The target is translation elongation factor IF5A C-terminal domain-containing protein from an unclassified Pseudogymnoascus.

Target sequence: MEASELKKGHYVLMNGRPYEVVEVSPQHGSVDLVFIDLFTGSPLKYQASSGDYFNLTDVVKKDYSFSYIQDDLLHLVGSDGTENNNLKVPEGELGQKIREYEEAGTDILITVLSAVGTSMEAPVHVRQA

Starting minibinder sequence: SSEALDYYVGLFEEYMENNPDAEEAYEAMGDRKHEAMYDLYFDEIEELADAGDEEGAEAVLDKYFAWLEDEEEEYEAEQQ

Predicted complex (target, then binder):
């Protein structure tokens, strides 16, 4: 997809990593973009030429119940009973919230975002159930 | 300075007090993306305010509020 066609809410693969488009500002002949790295949560400002090409990906969001942390890994259970124990506790405030909610002893829901056609997935949101 | 920044943080808090649906959406959606965008915008606001460019700081804050409105609309759309 060309940069001029990118919209907020699109997901792109750059250097094999998924990013969310969170801001688009059209200019003359260019587009100012802000991406969020889905693994780190870090913003990335990018100025693209209108004709620059980006590889879109589709994503799936899935909510998991949190069980426990072991060896810095989240132990998650889907509503269908499937287990996902492959994700590290995220860095930054998201990881801090997960640890705070665990310490409080509340039920925790974690939203995991997966890029379709890849093995890449990341926790992106946490809430108390 | 911290005093200049405090003024604009106060405007953000007032915005959320006056817009409870926006606050609900922010809290429901807002772990990584909203943290990152808050930091991005308020770093720029502080820089402009410290340089004495109050008009620029207000413009950046207005862009941030517009961004938040779009986020609230997306949250509400997902709930349907």
């Amino acid at each position: 997809m060309e940069a001029s066609e990118l919209k907020k809410g699109h997901y792109v693969l750059m250097n094999g990593r998924p990013y969310e488009v969170v801001e688009v500002s059209p200019q003359h002949g260019s587009v100012d973009l802000v991406f969020i790295d889905l693994f780190t949560g870090s913003p990335l400002k990018y100025q693209a030429s209108s004709g620059d090409y980006f590889n879109l990906t589709d994503v799936v969001k899935k909510d998991y119940s949190f069980s426990y942390i072991q060896d810095d890994l989240l132990h998650l259970v889907g509503s269908d009973g499937t287990e996902n124990n492959n994700l590290k506790v995220p860095e930054g405030e998201l990881g801090q919230k997960i640890r705070e909610y665990e310490e409080a002893g509340t039920d925790i829901l974690i939203t995991v975002l997966s890029a379709v056609g890849t093995s890449m997935e990341a926790p992106v949101h946490v809430r108390q159930a | 300075s911290s005093e200049a920044l405090d003024y604009y943080v106060g405007l953000f808090e007032e915005y959320m007090e006056n817009n409870p649906d926006a606050e609900e959406a922010y809290e429901a959606m807002g772990d990584r993306k909203h943290e990152a965008m808050y930091d991005l915008y308020f770093d720029e606001i502080e820089e402009l305010a410290d340089a004495g460019d109050e008009e620029g700081a207000e413009a950046v804050l207005d862009k941030y509020f517009a961004w938040l409105e779009d986020e609230e609309e997306e949250y509400e759309a997902e709930q349907q």

Every structure and binding effect described here is a computed prediction, and none has been measured.

The starting binder is the first working design. Its Arg32 hydrogen-bonds to the backbone of target Leu38 and Phe39, Met37 lies against target Val22 and Glu23, Leu40 against target Val34 and Lys45, and Glu71 pairs with target Lys8. What is the verdict on Arg32Val, Met37Phe, Leu40Glu and Glu71Asp together?

Result: Very unfavorable, with much weaker predicted binding and no reliable pose. Several contacts are disturbed at once, so no single edit can be blamed.

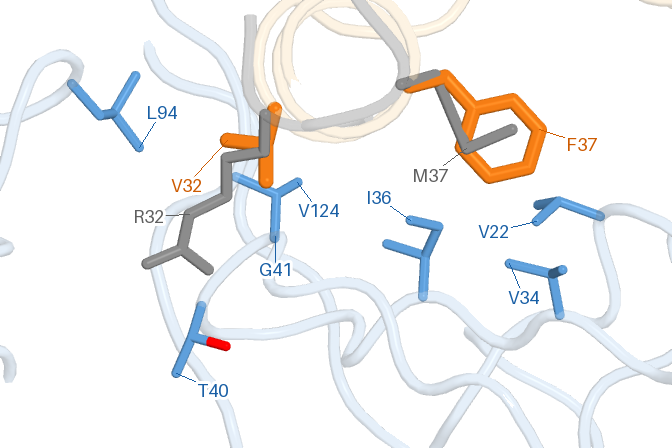
Arg32Val and Met37Phe near target Val22, Ile36 and Leu94, with old side chains gray, new ones orange and target residues blue. Each close-up shows one of several predicted models, with close polar atoms joined by dashes; the text follows the consensus of the predictions, so the two can differ.

Binder Ala36 rests on target Pro43, Met37 on target Val22 and Glu23, and Glu74 grazes target Lys8. How does a variant with Ala36Trp, Met37Asn and Glu74Trp fare against the working design?

Result: It is predicted to fare far worse, and its placement is uncertain. Tryptophan may crowd position 36, while asparagine gives up methionine's nonpolar reach.

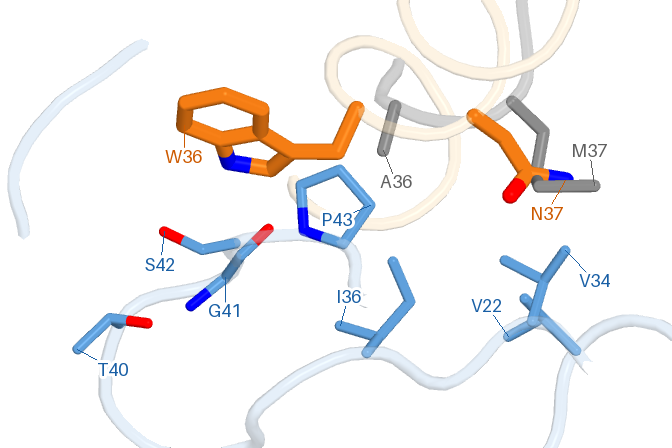
Ala36Trp and Met37Asn near target Val22, Ile36 and Pro43.

Binder Gly30, in a loop, brushes target His125. In helix 3, Ala36 meets target Pro43 and Asp39 has no lasting contact. Would you expect Gly30Asp, Ala36Gly and Asp39Lys to destabilise the complex?

Result: No, the complex is likely much more stable, and this becomes the working design. Asp30 forms a salt bridge with target Lys61 and lies against target Val124, though near the like-charged target Glu20. Lys39 rests on target Pro43, which Gly36 only skims. The new charge pair and a closer helix fit may both contribute.

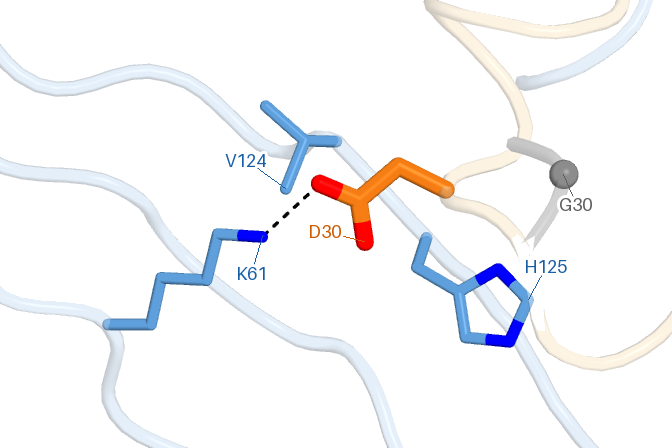
Gly30Asp near target Lys61, Val124 and His125, with the old binder overlaid on the new pose.

Binder Asp30 pairs with target Lys61, Gly36 skims target Ile36, Leu40 covers target Val34, Pro43 and Lys45, and Trp67 hydrogen-bonds to the backbone of target Val22. Do Asp30Ile, Gly36Ala, Leu40Phe and Trp67Tyr leave binding intact?

Result: No, they severely impair predicted binding. Ile30 still touches target Val124 but cannot form the salt bridge, and Tyr67 loses steady contact. Ala36 and Phe40 find no new partners to offset these losses.

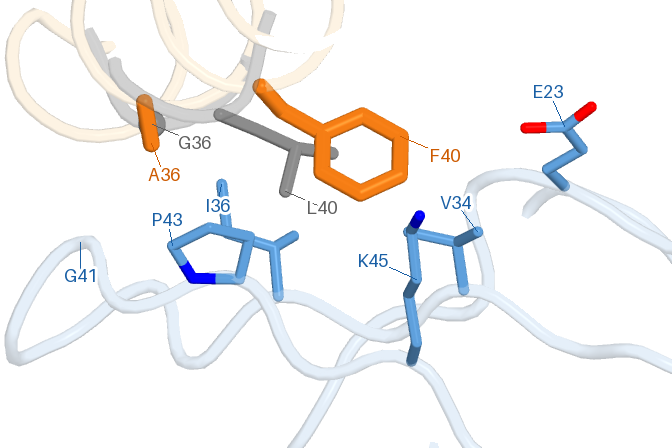
Leu40Phe and Gly36Ala near target Val34, Ile36, Pro43 and Lys45.

In binder helix 3, Arg32 bonds to the target backbone around Leu38, Lys33 pairs with target Glu20, Glu35 touches target Glu93, and Gly36 skims target Pro43. Do you estimate that Arg32Asn, Lys33Glu, Glu35Asp and Gly36Lys improve, impair or maintain binding?

Result: They likely impair it greatly, leaving no trustworthy pose. Charge reversal beside target Glu20 and bulk at position 36 are plausible causes.

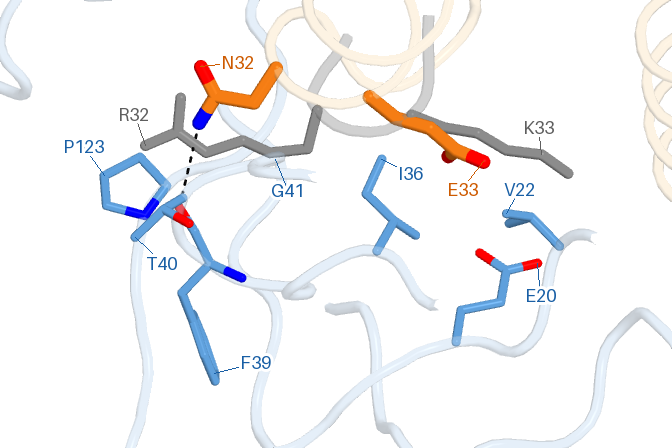
Arg32Asn and Lys33Glu near target Glu20, Val22 and Phe39.

Binder Arg32 hydrogen-bonds to the backbone of target Leu38, Phe39 and Glu91 and leans on target Leu94 and Val124. What is the verdict on Arg32Tyr alone?

Result: Favorable, with stronger predicted binding, so Tyr32 joins the working design. It hydrogen-bonds to target Glu20 and nestles against target Ile36, Leu38 and Val124. A ring covering nonpolar side chains, tipped by a hydroxyl that reaches an acid, apparently outweighs arginine's backbone bonds.

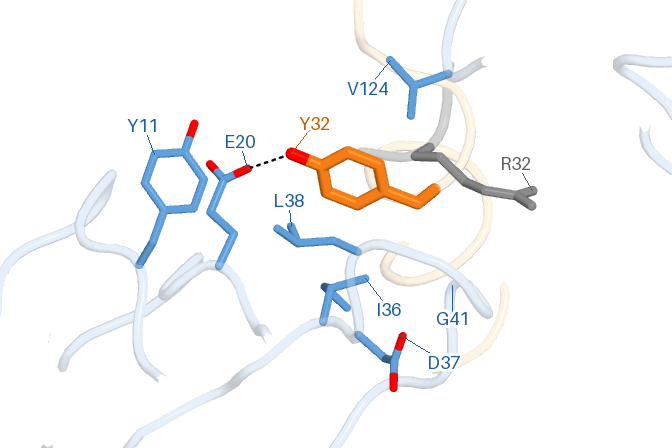
Arg32Tyr near target Glu20, Ile36, Leu38 and Val124.

Binder Tyr32 and Lys33 both engage target Glu20, Gly36 sits by target Ile36, and Trp67 lies against target Glu23. How do Tyr32Pro, Lys33Glu, Gly36Ala and Trp67Tyr fare?

Result: Far worse in the prediction, with no dependable pose. Both partners of target Glu20 are replaced, and proline may also distort the helix.

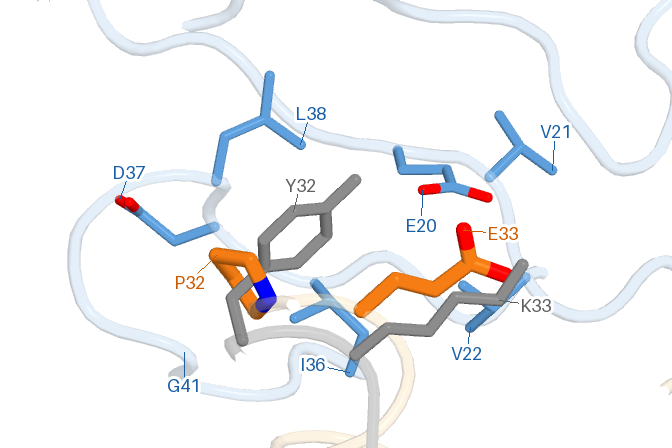
Tyr32Pro and Lys33Glu near target Glu20, Ile36 and Leu38, overlaid on the earlier pose.

In binder helix 2, Glu27 pairs with target Lys97 and Ala28 grazes target His125. Further on, Gly36 faces target Ile36, Gly41 and Pro43. Would Glu27His, Ala28Thr and Gly36Arg destabilise the complex?

Result: Yes, it is likely much less stable, and no pose is convincing. Histidine gives up the acid that paired with target Lys97, and arginine may not fit at position 36.

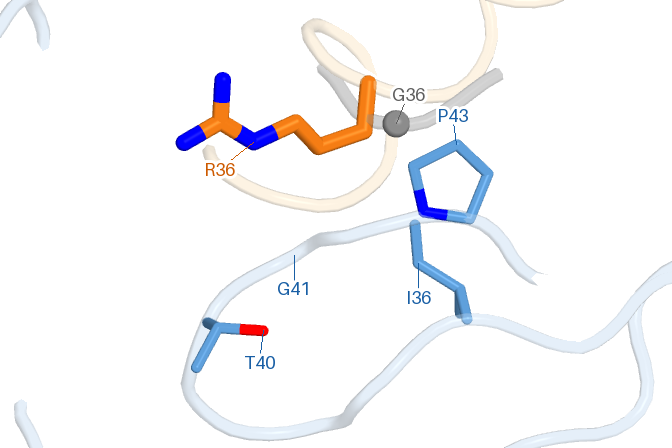
Gly36Arg near target Ile36, Gly41 and Pro43.

Binder Ala28 brushes target His125, Asp30 and Lys33 pair with target Lys61 and Glu20 respectively, and Met37 covers target Val22, Glu23 and Ile36. Does binding survive Ala28Val, Asp30Asn, Lys33Met and Met37Ala intact?

Result: No, predicted binding falls sharply and the pose is unresolved. Neutralising the charged residues while shortening Met37 probably removes both electrostatic and nonpolar support.

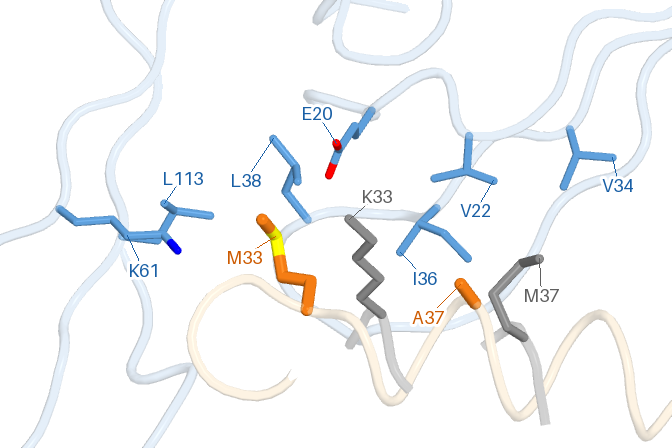
Lys33Met and Met37Ala near target Glu20, Val22 and Ile36.

Binder Asp30 pairs with target Lys61, Tyr32 and Lys33 hold target Glu20, and Trp67 touches target Glu23. Will Asp30His, Tyr32Pro, Lys33Glu and Trp67Tyr improve, impair or maintain binding?

Result: They likely impair it badly, and the binder shifts. His30 makes a backbone hydrogen bond with target His125, Pro32 meets target Phe39, Thr40 and Val124, and Tyr67 loses its hold. Glu33 pairs with target Lys61 but sits beside target Glu20, so an attraction there seems to become a repulsion.

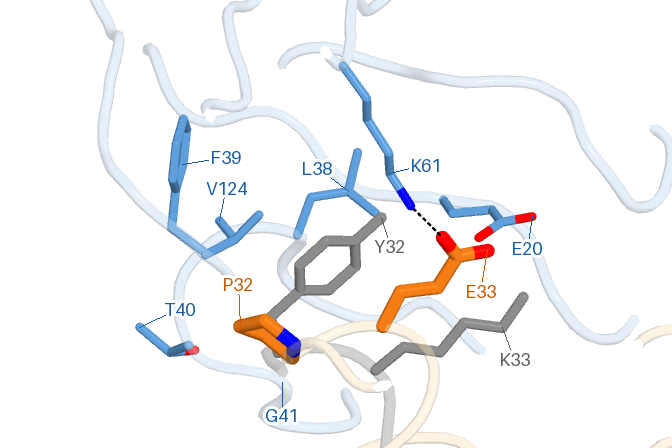
Tyr32Pro and Lys33Glu near target Glu20, Phe39 and Lys61.

Binder Ala28 grazes target His125, Asp30 pairs with target Lys61, and Tyr32 lies among target Glu20, Ile36 and Leu38. What is the verdict on Ala28Gly, Asp30Ser and Tyr32Arg?

Result: Very unfavorable, with much weaker binding predicted. Gly28 still only grazes the target, Ser30 bonds to the backbone of target Val124, and Arg32 regains its former backbone bonds. These apparently cannot replace the salt bridge and the tyrosine's fit.

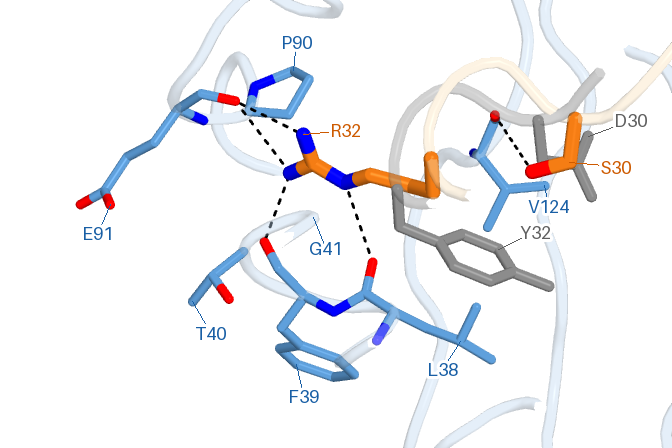
Tyr32Arg and Asp30Ser near target Leu38, Phe39, Glu91 and Val124.

Binder Asp30, Lys33 and Glu71 form salt bridges with target Lys61, Glu20 and Lys8 respectively, while Tyr41 hydrogen-bonds to target Glu23. How do Asp30Asn, Lys33Tyr, Tyr41Asp and Glu71Met fare?

Result: They are predicted to fare far worse. The binder adopts a different pose, with Asn30 bonding to target Arg17 and the other edited residues making no stable contact. The original polar pairs may help set its orientation.

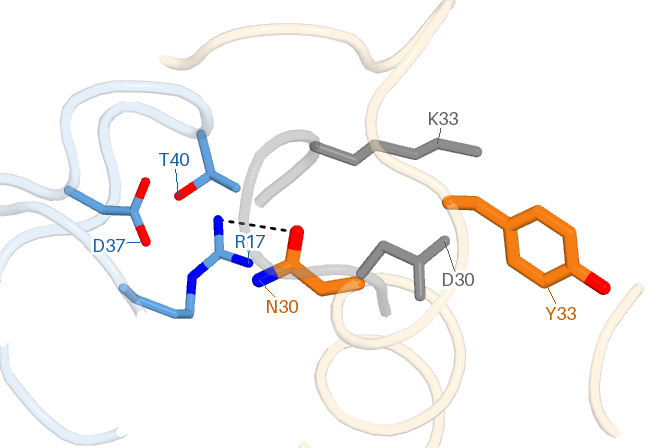
Asp30Asn and Lys33Tyr with target Arg17, Asp37 and Thr40, the old binder overlaid on the new pose.

Binder Lys33 pairs with target Glu20, Gly36 skims target Ile36, and Glu71 pairs with target Lys8. Would you expect Lys33His, Gly36Thr and Glu71Ser to destabilise the complex?

Result: Yes, a large loss of stability is predicted, without a reliable pose. Neither histidine nor serine is likely to preserve those salt bridges, and branched threonine may crowd position 36.

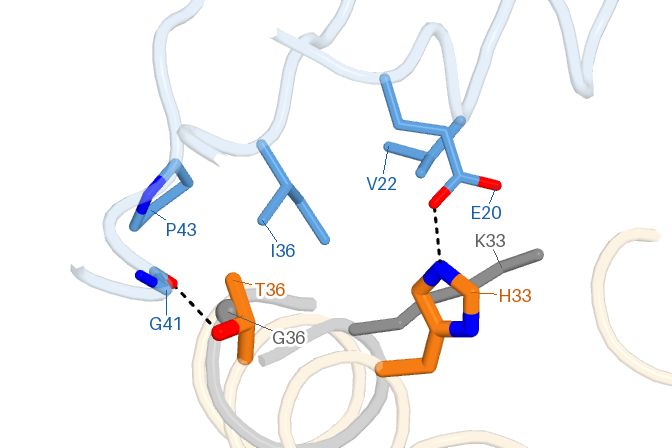
Lys33His and Gly36Thr near target Glu20, Ile36 and Pro43.

Binder Gly36 makes only glancing contact with target Ile36, Gly41 and Pro43. Does Gly36Ser alone leave binding intact?

Result: No, it impairs predicted binding. Ser36 touches target Ile36 and hydrogen-bonds to the backbone of target Gly41, but binder Leu40 loses target Val34. Even a small side chain may prop the helix away, so added contacts need not mean a better fit.

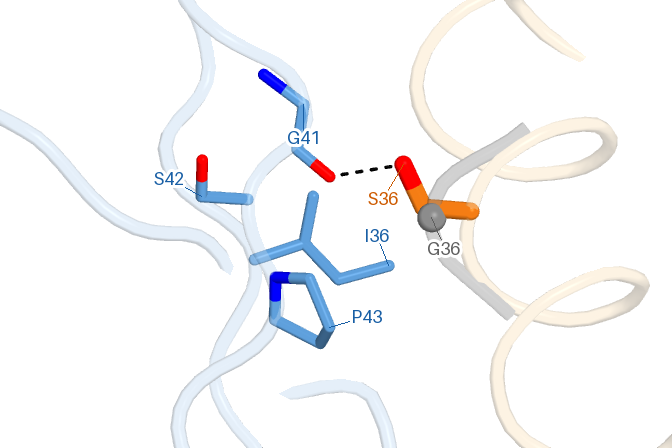
Gly36Ser near target Ile36, Gly41 and Pro43.

Binder Asp21, in helix 2, has no persistent contact with the target. Does Asp21Lys improve, impair or maintain binding?

Result: It likely maintains binding, and the working design keeps Asp21. Lys21 is also out of contact, which probably explains the tolerance. Binder Lys33 loses its contact with target Val22, and Glu74 its salt bridge to target Lys8, without evident cost.

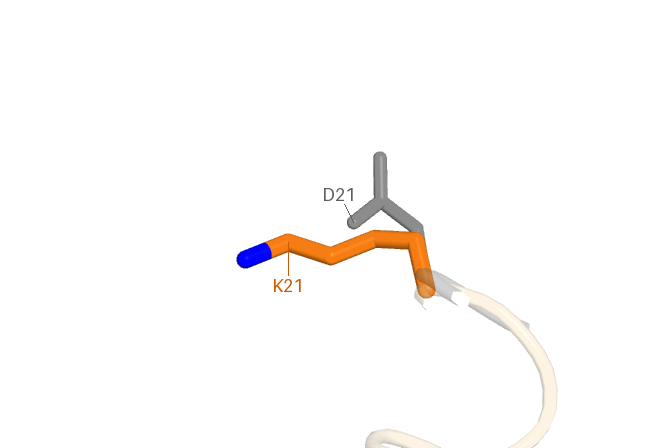
Asp21Lys, with no target residue close enough to draw.

Binder Lys33 pairs with target Glu20, Gly36 faces target Ile36, and Trp67 rests on target Glu23. What is the verdict on Lys33Glu, Gly36Ala and Trp67Tyr, this time keeping Tyr32?

Result: Very unfavorable, with much weaker predicted binding and an uncertain pose. These edits are therefore damaging even without proline at position 32, though their individual shares remain unknown.

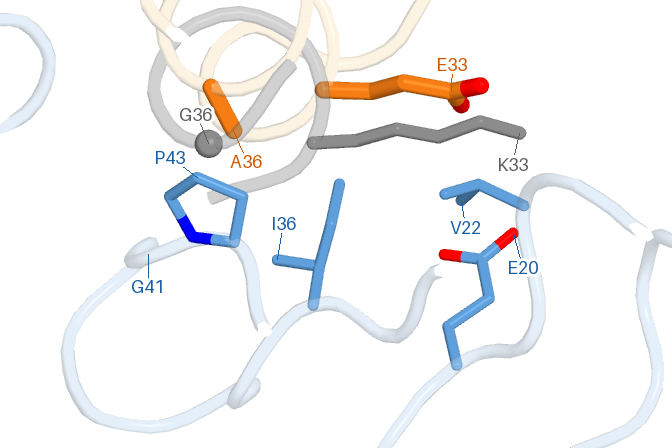
Lys33Glu and Gly36Ala near target Glu20, Val22 and Ile36.

Binder Glu27 and Lys33 pair with target Lys97 and Glu20 respectively, Met37 covers target Val22, and Leu40 covers target Val34 and Pro43. How do Glu27Ile, Lys33Tyr, Met37Arg and Leu40Trp fare?

Result: The prediction is far worse, with no credible placement. Losing charge pairs while forcing larger residues onto the target's strands probably spoils the fit.

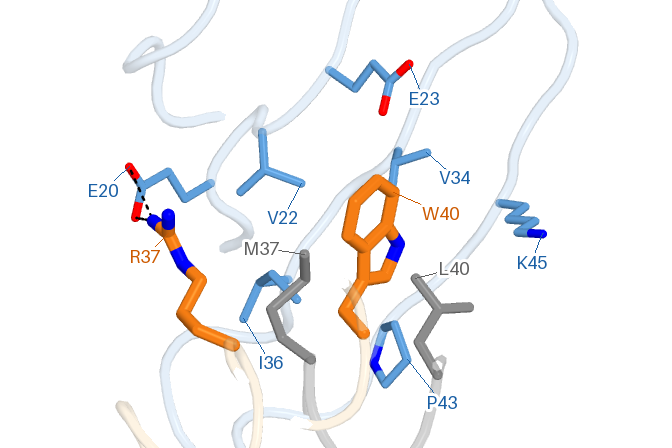
Leu40Trp and Met37Arg near target Val22, Glu23, Val34 and Pro43.

Binder Asp31 touches target Leu94 and Val124 near the like-charged target Glu93. Leu40 covers target Val34, Pro43 and Lys45, while Tyr38 and Phe42 make no steady contact. Would Asp31Asn, Tyr38Arg, Leu40His and Phe42Met destabilise the complex?

Result: No, it is likely stabilised, and all four edits enter the working design. Asn31 keeps its contacts without the repulsion, Arg38 just reaches target Glu93, His40 keeps leucine's partners, and Met42 stays out of contact. Less negative charge near target Glu93 may help, but no edit is tested alone.

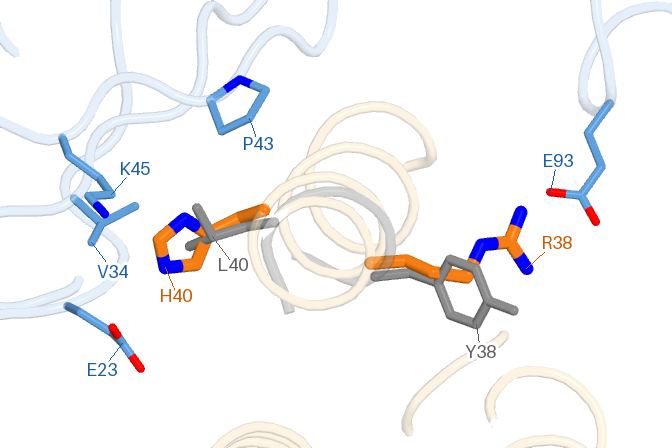
Leu40His and Tyr38Arg near target Val34, Pro43, Lys45 and Glu93.

Binder Met37 lies across target Val22, Glu23 and Ile36. Does Met37Asp leave binding intact?

Result: No, this edit alone greatly impairs predicted binding and leaves no dependable pose. Aspartate probably cannot cover the nonpolar patch, and it brings negative charge toward target Glu23.

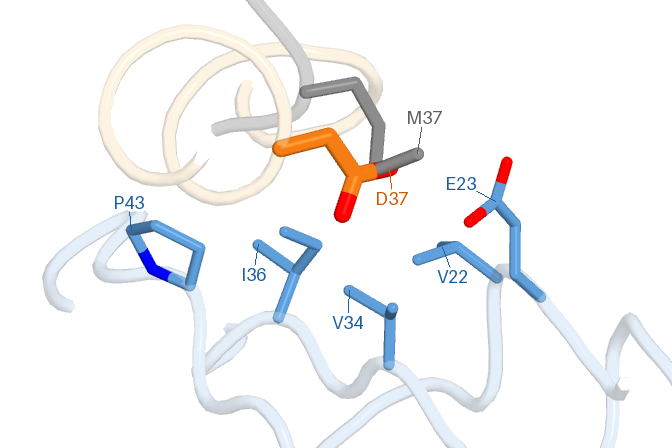
Met37Asp near target Val22, Glu23 and Ile36, overlaid on the earlier pose.

The best design overall carries Gly30Asp, Asp31Asn, Arg32Tyr, Ala36Gly, Tyr38Arg, Asp39Lys, Leu40His and Phe42Met. It is predicted to bind far better than the start, with a confidently modelled interface.

Final sequence: SSEALDYYVGLFEEYMENNPDAEEAYEAMDNYKHEGMRKHYMDEIEELADAGDEEGAEAVLDKYFAWLEDEEEEYEAEQQ

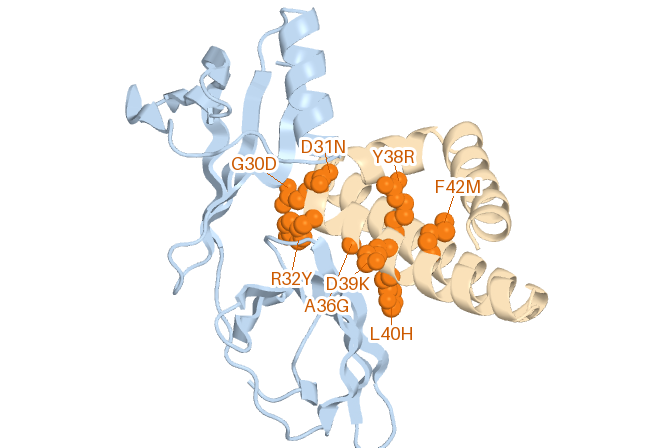
The final complex, with the target pale blue, the binder pale orange and side chains that differ from the start as orange spheres.

The predictions favor a binder whose helix 3 lies close against the target's strands. Single edits give the clearest guidance: tyrosine at binder position 32 to cover target Ile36, Leu38 and Val124 and bond to target Glu20, glycine at 36 for close approach, and a long nonpolar methionine at 37 over target Val22 and Ile36.

Combined edits suggest keeping acids at binder positions 27, 30 and 71 for target Lys97, Lys61 and Lys8 respectively, and lysine at 33 for target Glu20. The favored design also has neutral Asn31 near target Glu93, Lys39 and His40 over target Pro43, and Tyr41 and Trp67 beside target Glu23. The predictions discourage adding a side chain at 36, placing acids at 33 or 37, and giving up several salt bridges at once.